The target is a transposase, with the sequence MRCAHWRRVPLDLAQEAREKSAATHIDRAVQCQLSAHDGCEHFGLLTDDGAYGTALWLRWYGTGEVELVVLPDCPVVAPWPDGEGCCLFADHTKQHTWKYAPEGASCAN

The starting binder has the sequence SSSILKKLLRLAEEVGYEKIENIREYFEKAKGDEEFFRRIFDRYSSELSKSQALRIIFRSIKKKYFKQ

Modelled complex:
């Protein structure tokens, strides 16, 4: 299950992200991409157009502190045969993204 | 051309993604693995903002076929 927290991207941080990358579009709000958790620390992907093997993330704590961070990509890949890569950052302490995305995304079956 | 490629290109145009040639390159490299592309697209295209979804889809494809 994915974390349900959202954060508005401050205009100054969105501009900084555009200056630090080739991105022409930065969302006005992002959702935390970690698995569901009780902690107050959240991360939302802003763009992957940064330096090689890194991405720009919005990091925030609850409704308070928010910052732009550059983090290296998580290198882990799901065991064969799935082959899906983790969409988070290196050394994250949460589940890899393939673990909390249920295979039957359709609830009707 | 595959319906998944068409869907990816449509999403990229909708969000103004300037790396459309990368989409075609990734698809050509992984020709024949449409089940993977469909799974990744279905998983992420409706759960996040369209821009976040596209970037996550690209990262997933890149990690599988362009070891980084």
């Amino acid at each position: 299950m994915r974390c349900a927290h959202w954060r508005r991207v401050p205009l100054d941080l969105a501009q900084e992200a555009r200056e630090k990358s080739a991105a022409t579009h930065i969302d006005r709000a992002v959702q935390c991409q970690l698995s569901a958790h009780d902690g107050c620390e959240h991360f939302g992907l802003l763009t992957d157009d940064g330096a090689y093997g890194t991405a720009l993330w919005l990091r925030w704590y609850g409704t308070g502190e928010v910052e732009l961070v550059v983090l290296p990509d998580c290198p882990v890949v799901a065991p064969w045969p799935d082959g899906e890569g983790c969409c988070l950052f290196a050394d994250h302490t949460k589940q890899h993204t393939w673990k909390y995305a249920p295979e039957g995304a359709s609830c009707a079956n | 051309s595959s319906s998944i490629l068409k869907k990816l290109l449509r999403l990229a145009e909708e969000v103004g993604y300037e790396k459309i040639e990368n989409i075609r390159e990734y698809f050509e490299k992984a020709k024949g693995d449409e089940e993977f592309f469909r799974r990744i697209f279905d998983r992420y295209s409706s759960e996040l903002s369209k821009s976040q979804a596209l970037r996550i889809i690209f990262r997933s494809i890149k990690k599988k076929y362009f070891k980084q």

All structures described here, and all gains, losses and neutral effects, are computed rather than measured.

The first mutant, Q to F at position 52, is predicted to reduce binding relative to the starting design, which serves as the template until a mutant improves on it. In helix 4, the binder's Q52 rests against the target's V30 and hydrogen-bonds to its Q33 and the backbone of its Q31. The mutant cannot be placed reliably on the target, plausibly because a phenyl ring cannot supply the hydrogen bonds of an amide.

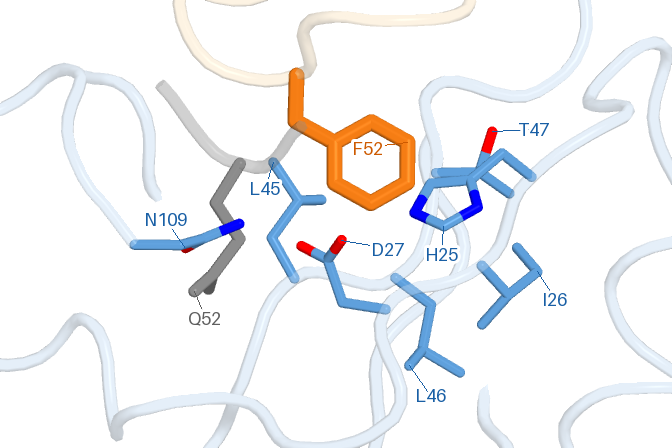
Q to F at position 52, with the old side chain gray, the new one orange and target residues, including H25, D27 and L45, blue. Only one of the repeated predictions is pictured each time, with dashes for its possible hydrogen bonds; a bond that most other predictions lack is treated as absent in the text.

Next is the binder carrying Q to W at position 52, which is expected to underperform the template. Again no dependable bound arrangement emerges. Tryptophan can donate a hydrogen bond, but its broad, rigid ring is probably a poor substitute for a slender side chain that both donates and accepts.

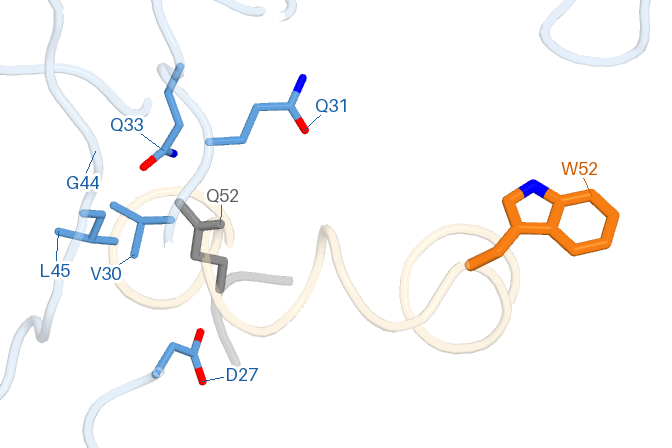
Q to W at position 52, overlaid on the template's pose near target V30, Q31 and Q33.

The predicted consequence of E to S at position 18, I to M at position 56 and K to E at position 63 is weakened binding. In the template, binder E18 lies near the like charge of target D49, binder I56 touches target Q33 and C87, and binder K63 hydrogen-bonds to the backbone of target C74. The mutant's placement is uncertain. Reversing a positive charge beside an acidic target is a reasonable suspect, but its effect is not isolated.

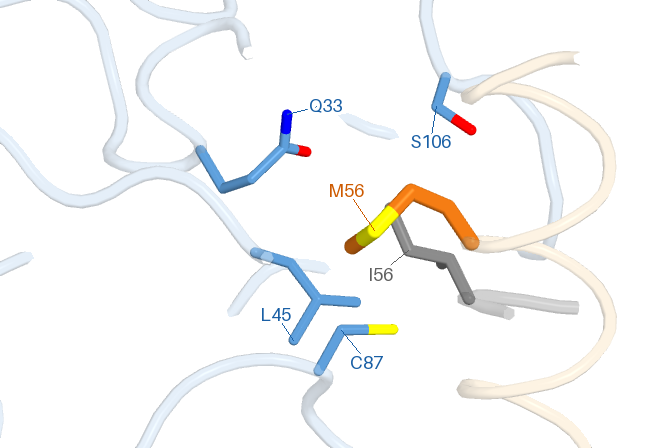
I to M at position 56, with target Q33, L45 and C87.

For V to I at position 15, K to N at position 19 and L to Y at position 48, the takeaway is that modelled binding holds steady. Binder positions 15 and 19 only graze the target to begin with. At position 48, in a loop, tyrosine leans on target R2 where leucine meets target Q31. Binder Q52 and Q68 lose their packing against target V30 and Y52, respectively, without evident net cost. The template is kept.

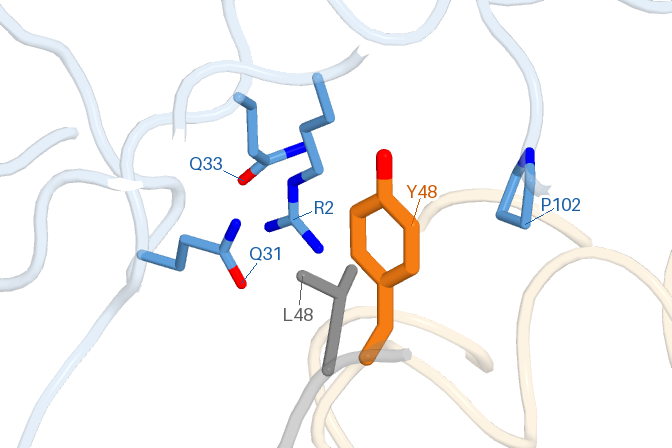
L to Y at position 48, with target R2, Q31, Q33 and P102.

A mutant combining I to R at position 40, S to M at position 49 and R to N at position 59 is expected to come out behind the template. Beforehand, binder I40 touches target E84 and binder S49 hydrogen-bonds to target D27. Binder R59 forms a salt bridge with target D73 and hydrogen-bonds to the backbone of target C87 and L88. Short, neutral asparagine is unlikely to sustain that network, although with no trustworthy model of the complex, any of the replacements could be responsible.

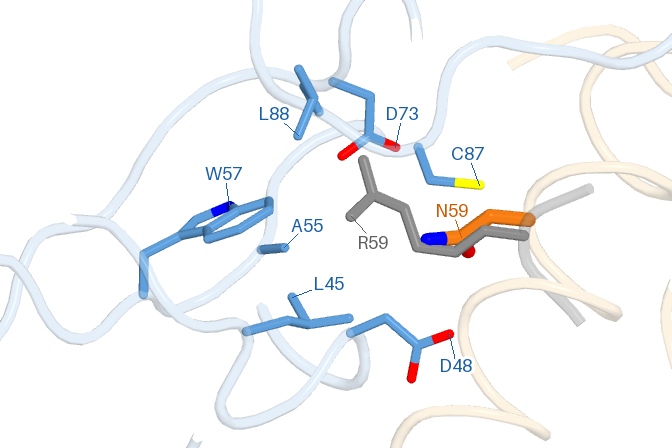
R to N at position 59, overlaid on the template's pose near target D48, D73, C87 and L88.

The mutant with I to V at position 40 shows unchanged binding in the prediction. Shortening this helix 3 side chain leaves it just brushing target E84, against which isoleucine packs. That contact appears to contribute little, and the replacement is not carried forward.

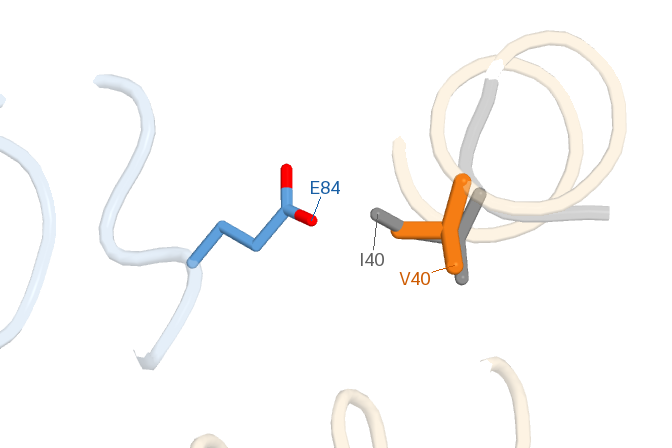
I to V at position 40, with target E84.

What I to V at position 56 does to computed binding is essentially nothing. Valine keeps the contact with target C87 but no longer reaches target Q33, and binder R59 stops packing against target D48. A smaller aliphatic group seems sufficient here, though the template retains isoleucine.

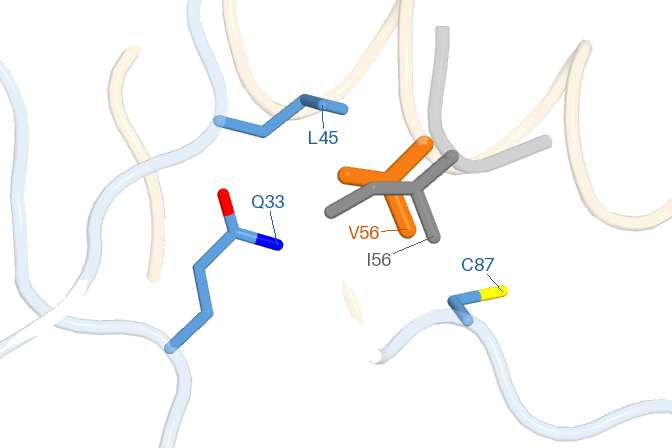
I to V at position 56, with target Q33, L45 and C87.

The binder carrying R to Y at position 55 is predicted to match the template. Tyrosine gives up arginine's salt bridges to target D48 and D49, while still lying against target T47 and hydrogen-bonding to the backbone of target H25. New contacts elsewhere, including a hydrogen bond from binder Y17 to target D49, may offset the loss. Arginine stays in the template.

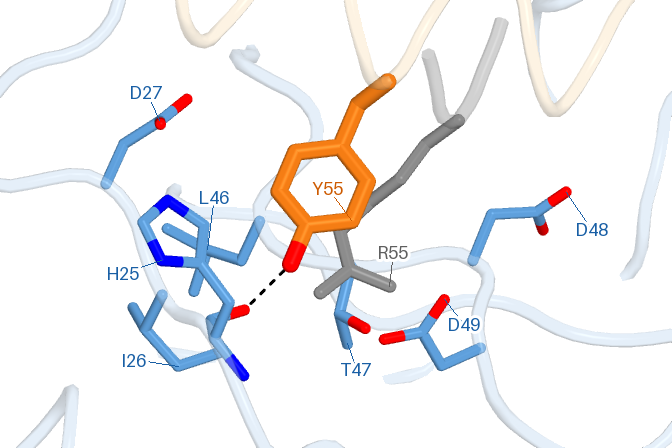
R to Y at position 55, with target H25, T47, D48 and D49.

The expected consequence of Q to R at position 52 is weakened binding. The mutant has no well-defined position on the target. Arginine is polar and flexible, but it is longer than glutamine and its side chain cannot accept hydrogen bonds. Taken with the aromatic mutants, this suggests that the site formed by target V30, Q31 and Q33 selects for the size and bonding pattern of glutamine.

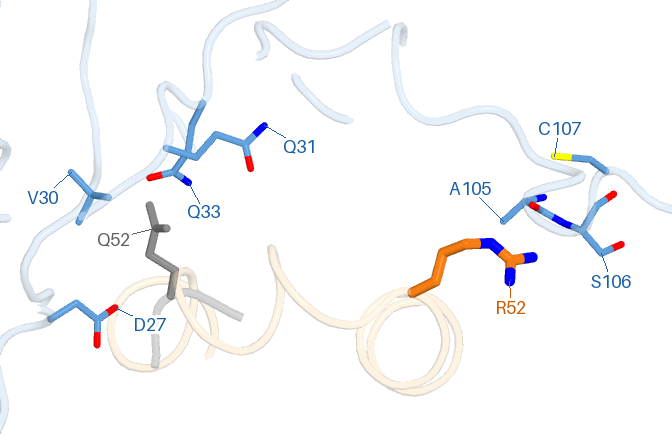
Q to R at position 52, overlaid on the template's pose near target D27, V30, Q31 and Q33.

With Y to R at position 17, R to Y at position 39 and Q to F at position 52, predicted binding deteriorates. In the template, binder Y17 only skims target D48 and D49, as binder R39 does target D82. No convincing complex is found for the mutant. Phenylalanine at position 52 is already unfavorable alone and could account for this; the other replacements do not rescue it.

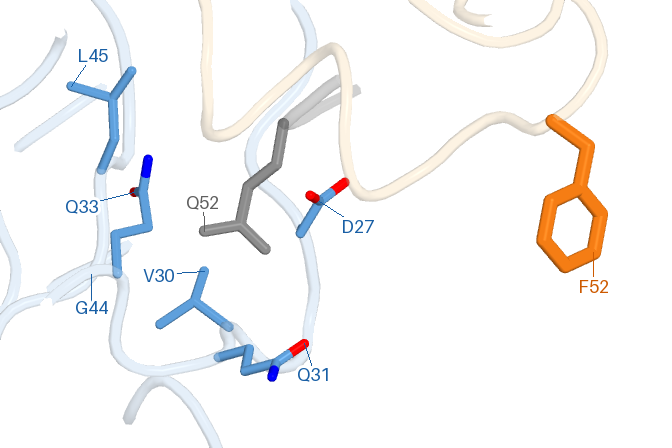
Q to F at position 52, overlaid on the template's pose near target V30, Q31 and Q33.

If N to R at position 22 is tested, it is predicted to come out far ahead of the template. This helix 2 asparagine has no persistent target contact, and arginine only brushes target D49, so direct contact hardly explains so large a gain. Elsewhere, salt bridges appear from binder R39 to target E84 and from binder R55 to target D27, and binder E18 is no longer close to target D49. Added positive charge may help the binder settle onto this acidic surface. The mutant becomes the template.

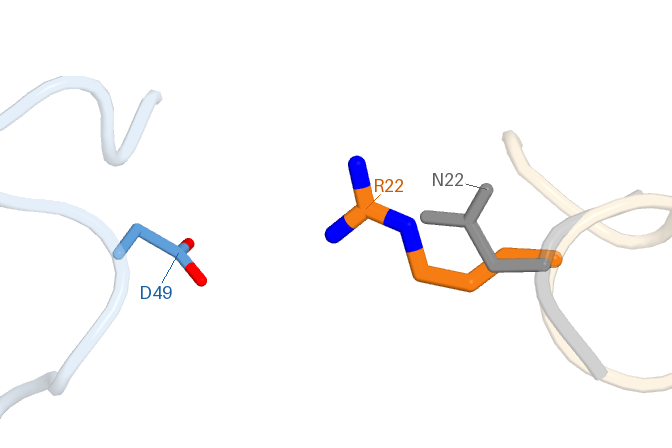
N to R at position 22 near target D49, with the old binder overlaid on the new pose.

The mutant with E to D at position 47, S to R at position 51 and Q to N at position 68 shows better computed binding. Where binder S51 hydrogen-bonds to target D27, arginine forms a salt bridge, and it also lies against target H25 and hydrogen-bonds to it. Binder D47 keeps the salt bridge to target R2 but sits near the like charge of target E103, while binder N68 preserves the contact with target Y52. All three replacements pass into the template, although this comparison cannot apportion the credit.

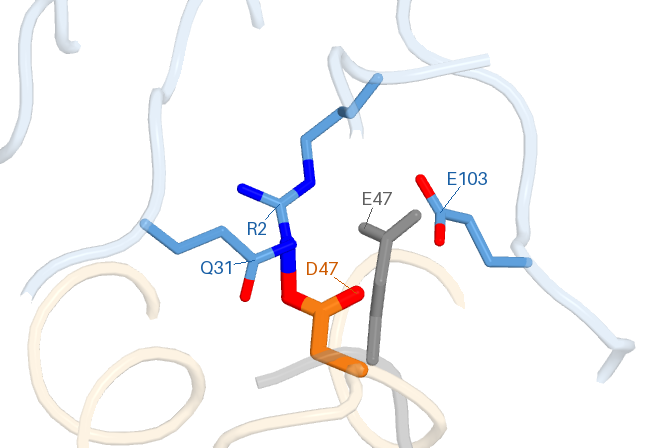
E to D at position 47, with target R2, Q31 and E103.

Together, S to R at position 46, I to L at position 56 and K to N at position 64 do essentially nothing to predicted binding. Binder R46 gains a hydrogen bond to the backbone of target E103, and binder L56 touches target L45 in place of C87. Binder N64 forfeits lysine's salt bridge and hydrogen bond to target D82. Gains and losses may cancel, and the template is unchanged.

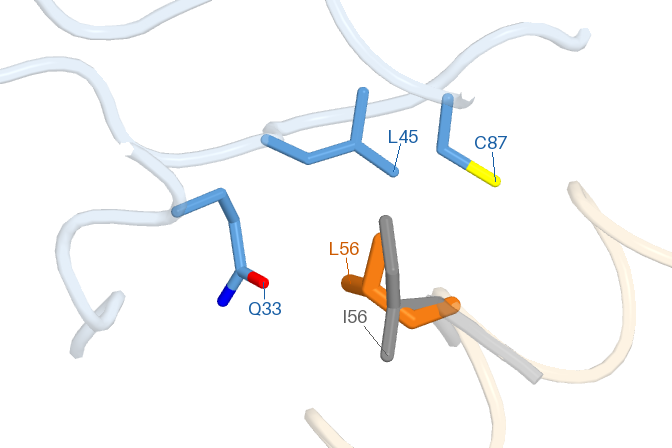
I to L at position 56, with target Q33, L45 and C87.

The binder carrying R to S at position 51 underperforms the template in modelled binding. Serine still hydrogen-bonds to target D27, but the salt bridge and the contacts with target H25 disappear, as does the bridge from binder K64 to target D82. This reversion isolates one member of the earlier trio and indicates that R51 contributes, probably through both reach and charge. Arginine is retained.

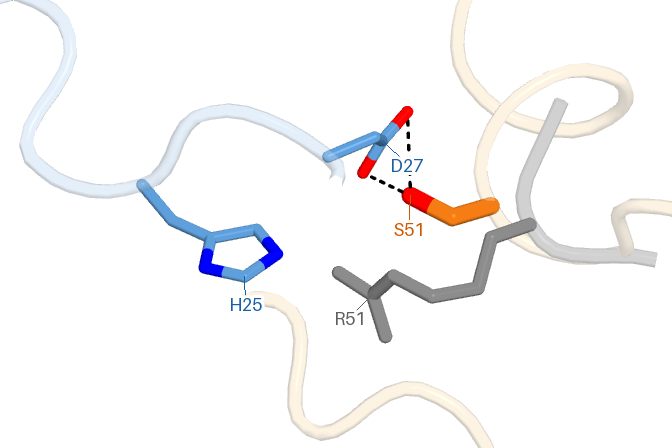
R to S at position 51, with target H25 and D27.

The predicted consequence of D to E at position 47 is strengthened binding. With an extra methylene, glutamate keeps the salt bridge to target R2 and packs against both R2 and target E103, despite the latter's like charge. Its backbone now hydrogen-bonds to target Q31, and binder S49 bonds to Q31 too. The aspartate thus appears to have been a liability hidden within a favorable combination. This mutant becomes the template.

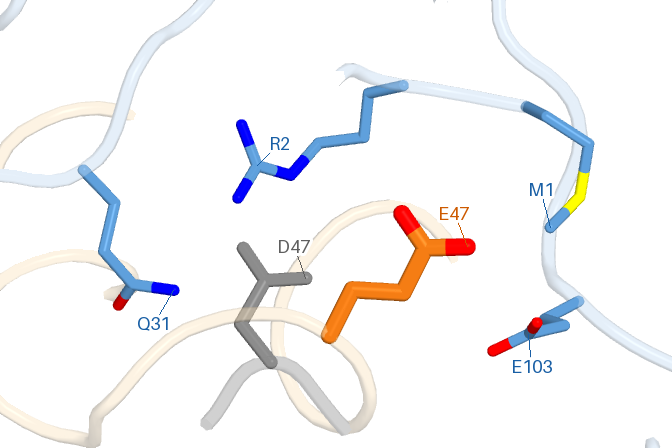
D to E at position 47, with target M1, R2, Q31 and E103.

For K to D at position 7, the takeaway is that computed binding holds steady. Neither side chain makes lasting contact with the target from this helix 1 site, which probably explains why a charge reversal is tolerated. A backbone hydrogen bond between binder K63 and target G85 is lost without apparent penalty. The template keeps lysine.

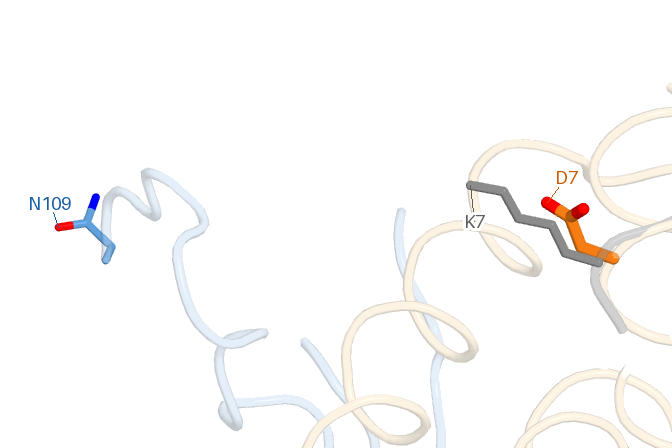
K to D at position 7, with target N109.

The mutant with L to I at position 48 is expected to fall behind the template. Leucine nestles against target R2 and Q31, whereas isoleucine meets target W6 and bonds to target Q31 through its backbone. The neighboring binder E47 loses its own backbone bond to target Q31 and its packing against target E103. Branching close to the main chain may disturb this loop, which would fit the earlier tolerance of tyrosine, unbranched at that carbon, albeit in a different background.

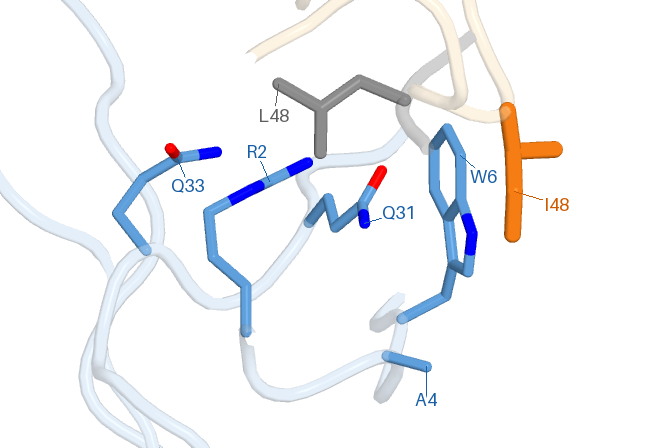
L to I at position 48, with target R2, W6 and Q31.

The mutant with I to L at position 56, K to R at position 64 and N to Q at position 68 shows poorer predicted binding. Binder positions 56 and 68 keep their partners. At position 64, lysine's salt bridge to target D82 and packing against target E84 give way to hydrogen bonds with the backbone of target D82 and G83. Binder E47 also stops packing against target R2. The cause is unclear, since the earlier mutant containing N64 loses the same bridge with no net penalty.

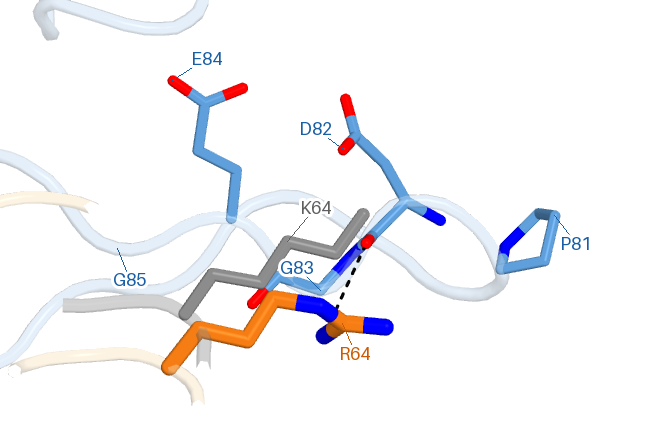
K to R at position 64, with target D82, G83 and E84.

What E to L at position 18, R to N at position 39 and E to W at position 47 do to predicted binding is reduce it sharply. In the template, binder E18 touches target H25, binder R39 pairs with target D82 and E84, and binder E47 pairs with target R2. The mutant cannot be positioned with confidence. Removing complementary charges at both positions 39 and 47 is a likely cause, though the individual effects are not separated.

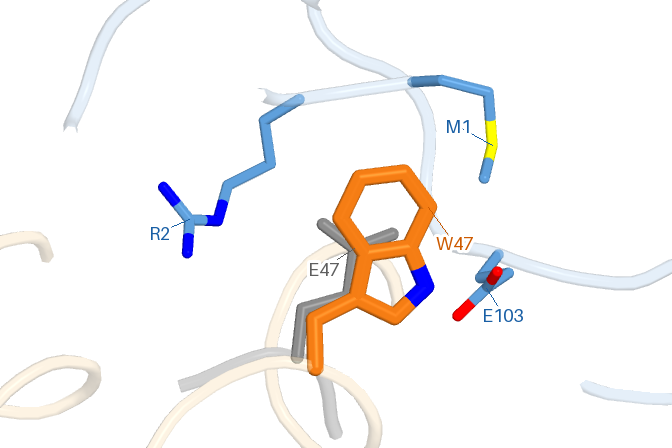
E to W at position 47, overlaid on the template's pose near target M1, R2 and E103.

The best design overall carries N to R at position 22, S to R at position 51 and Q to N at position 68, with the original E47 restored. It is predicted to bind far better than the starting design, through a confidently modelled interface. Its sequence is SSSILKKLLRLAEEVGYEKIERIREYFEKAKGDEEFFRRIFDRYSSELSKRQALRIIFRSIKKKYFKN

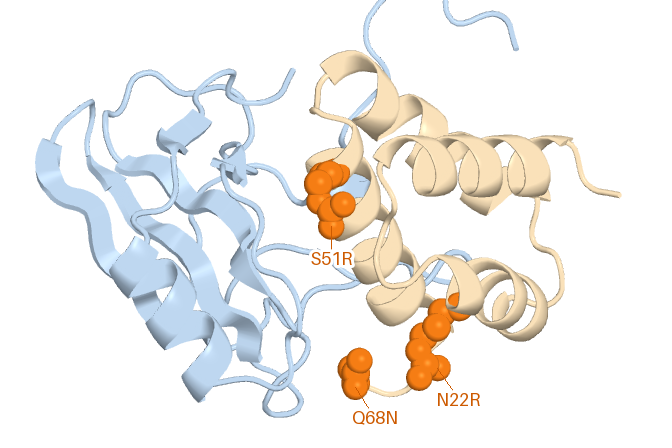
The final complex, with the target pale blue, the binder pale orange and the side chains that differ from the start as orange spheres.

The predictions favor a binder that presents positive charge to this target's acidic loops. The clearest evidence is for arginine at position 22, near target D49, and at position 51, against target H25 and D27. In the final model, the binder's R39, R43 and K64 also engage the target's D82 and E84 patch, while its R59, K62 and K63 engage the target's D48 and D73 region, though none of these is tested alone. Not every salt bridge is essential, as tyrosine at binder position 55 shows.

The target's R2 and its strand around Q31 call for different chemistry. Here the predictions favor glutamate over aspartate at binder position 47, leucine over isoleucine at position 48, and glutamine at position 52. A modest aliphatic side chain suffices at position 56, and positions 7 and 40 tolerate the replacements tried singly. The changes to avoid are aromatic residues or arginine at position 52 and, on the less direct evidence of combined replacements, removal or reversal of the charges at binder positions 39, 47, 59 and 63.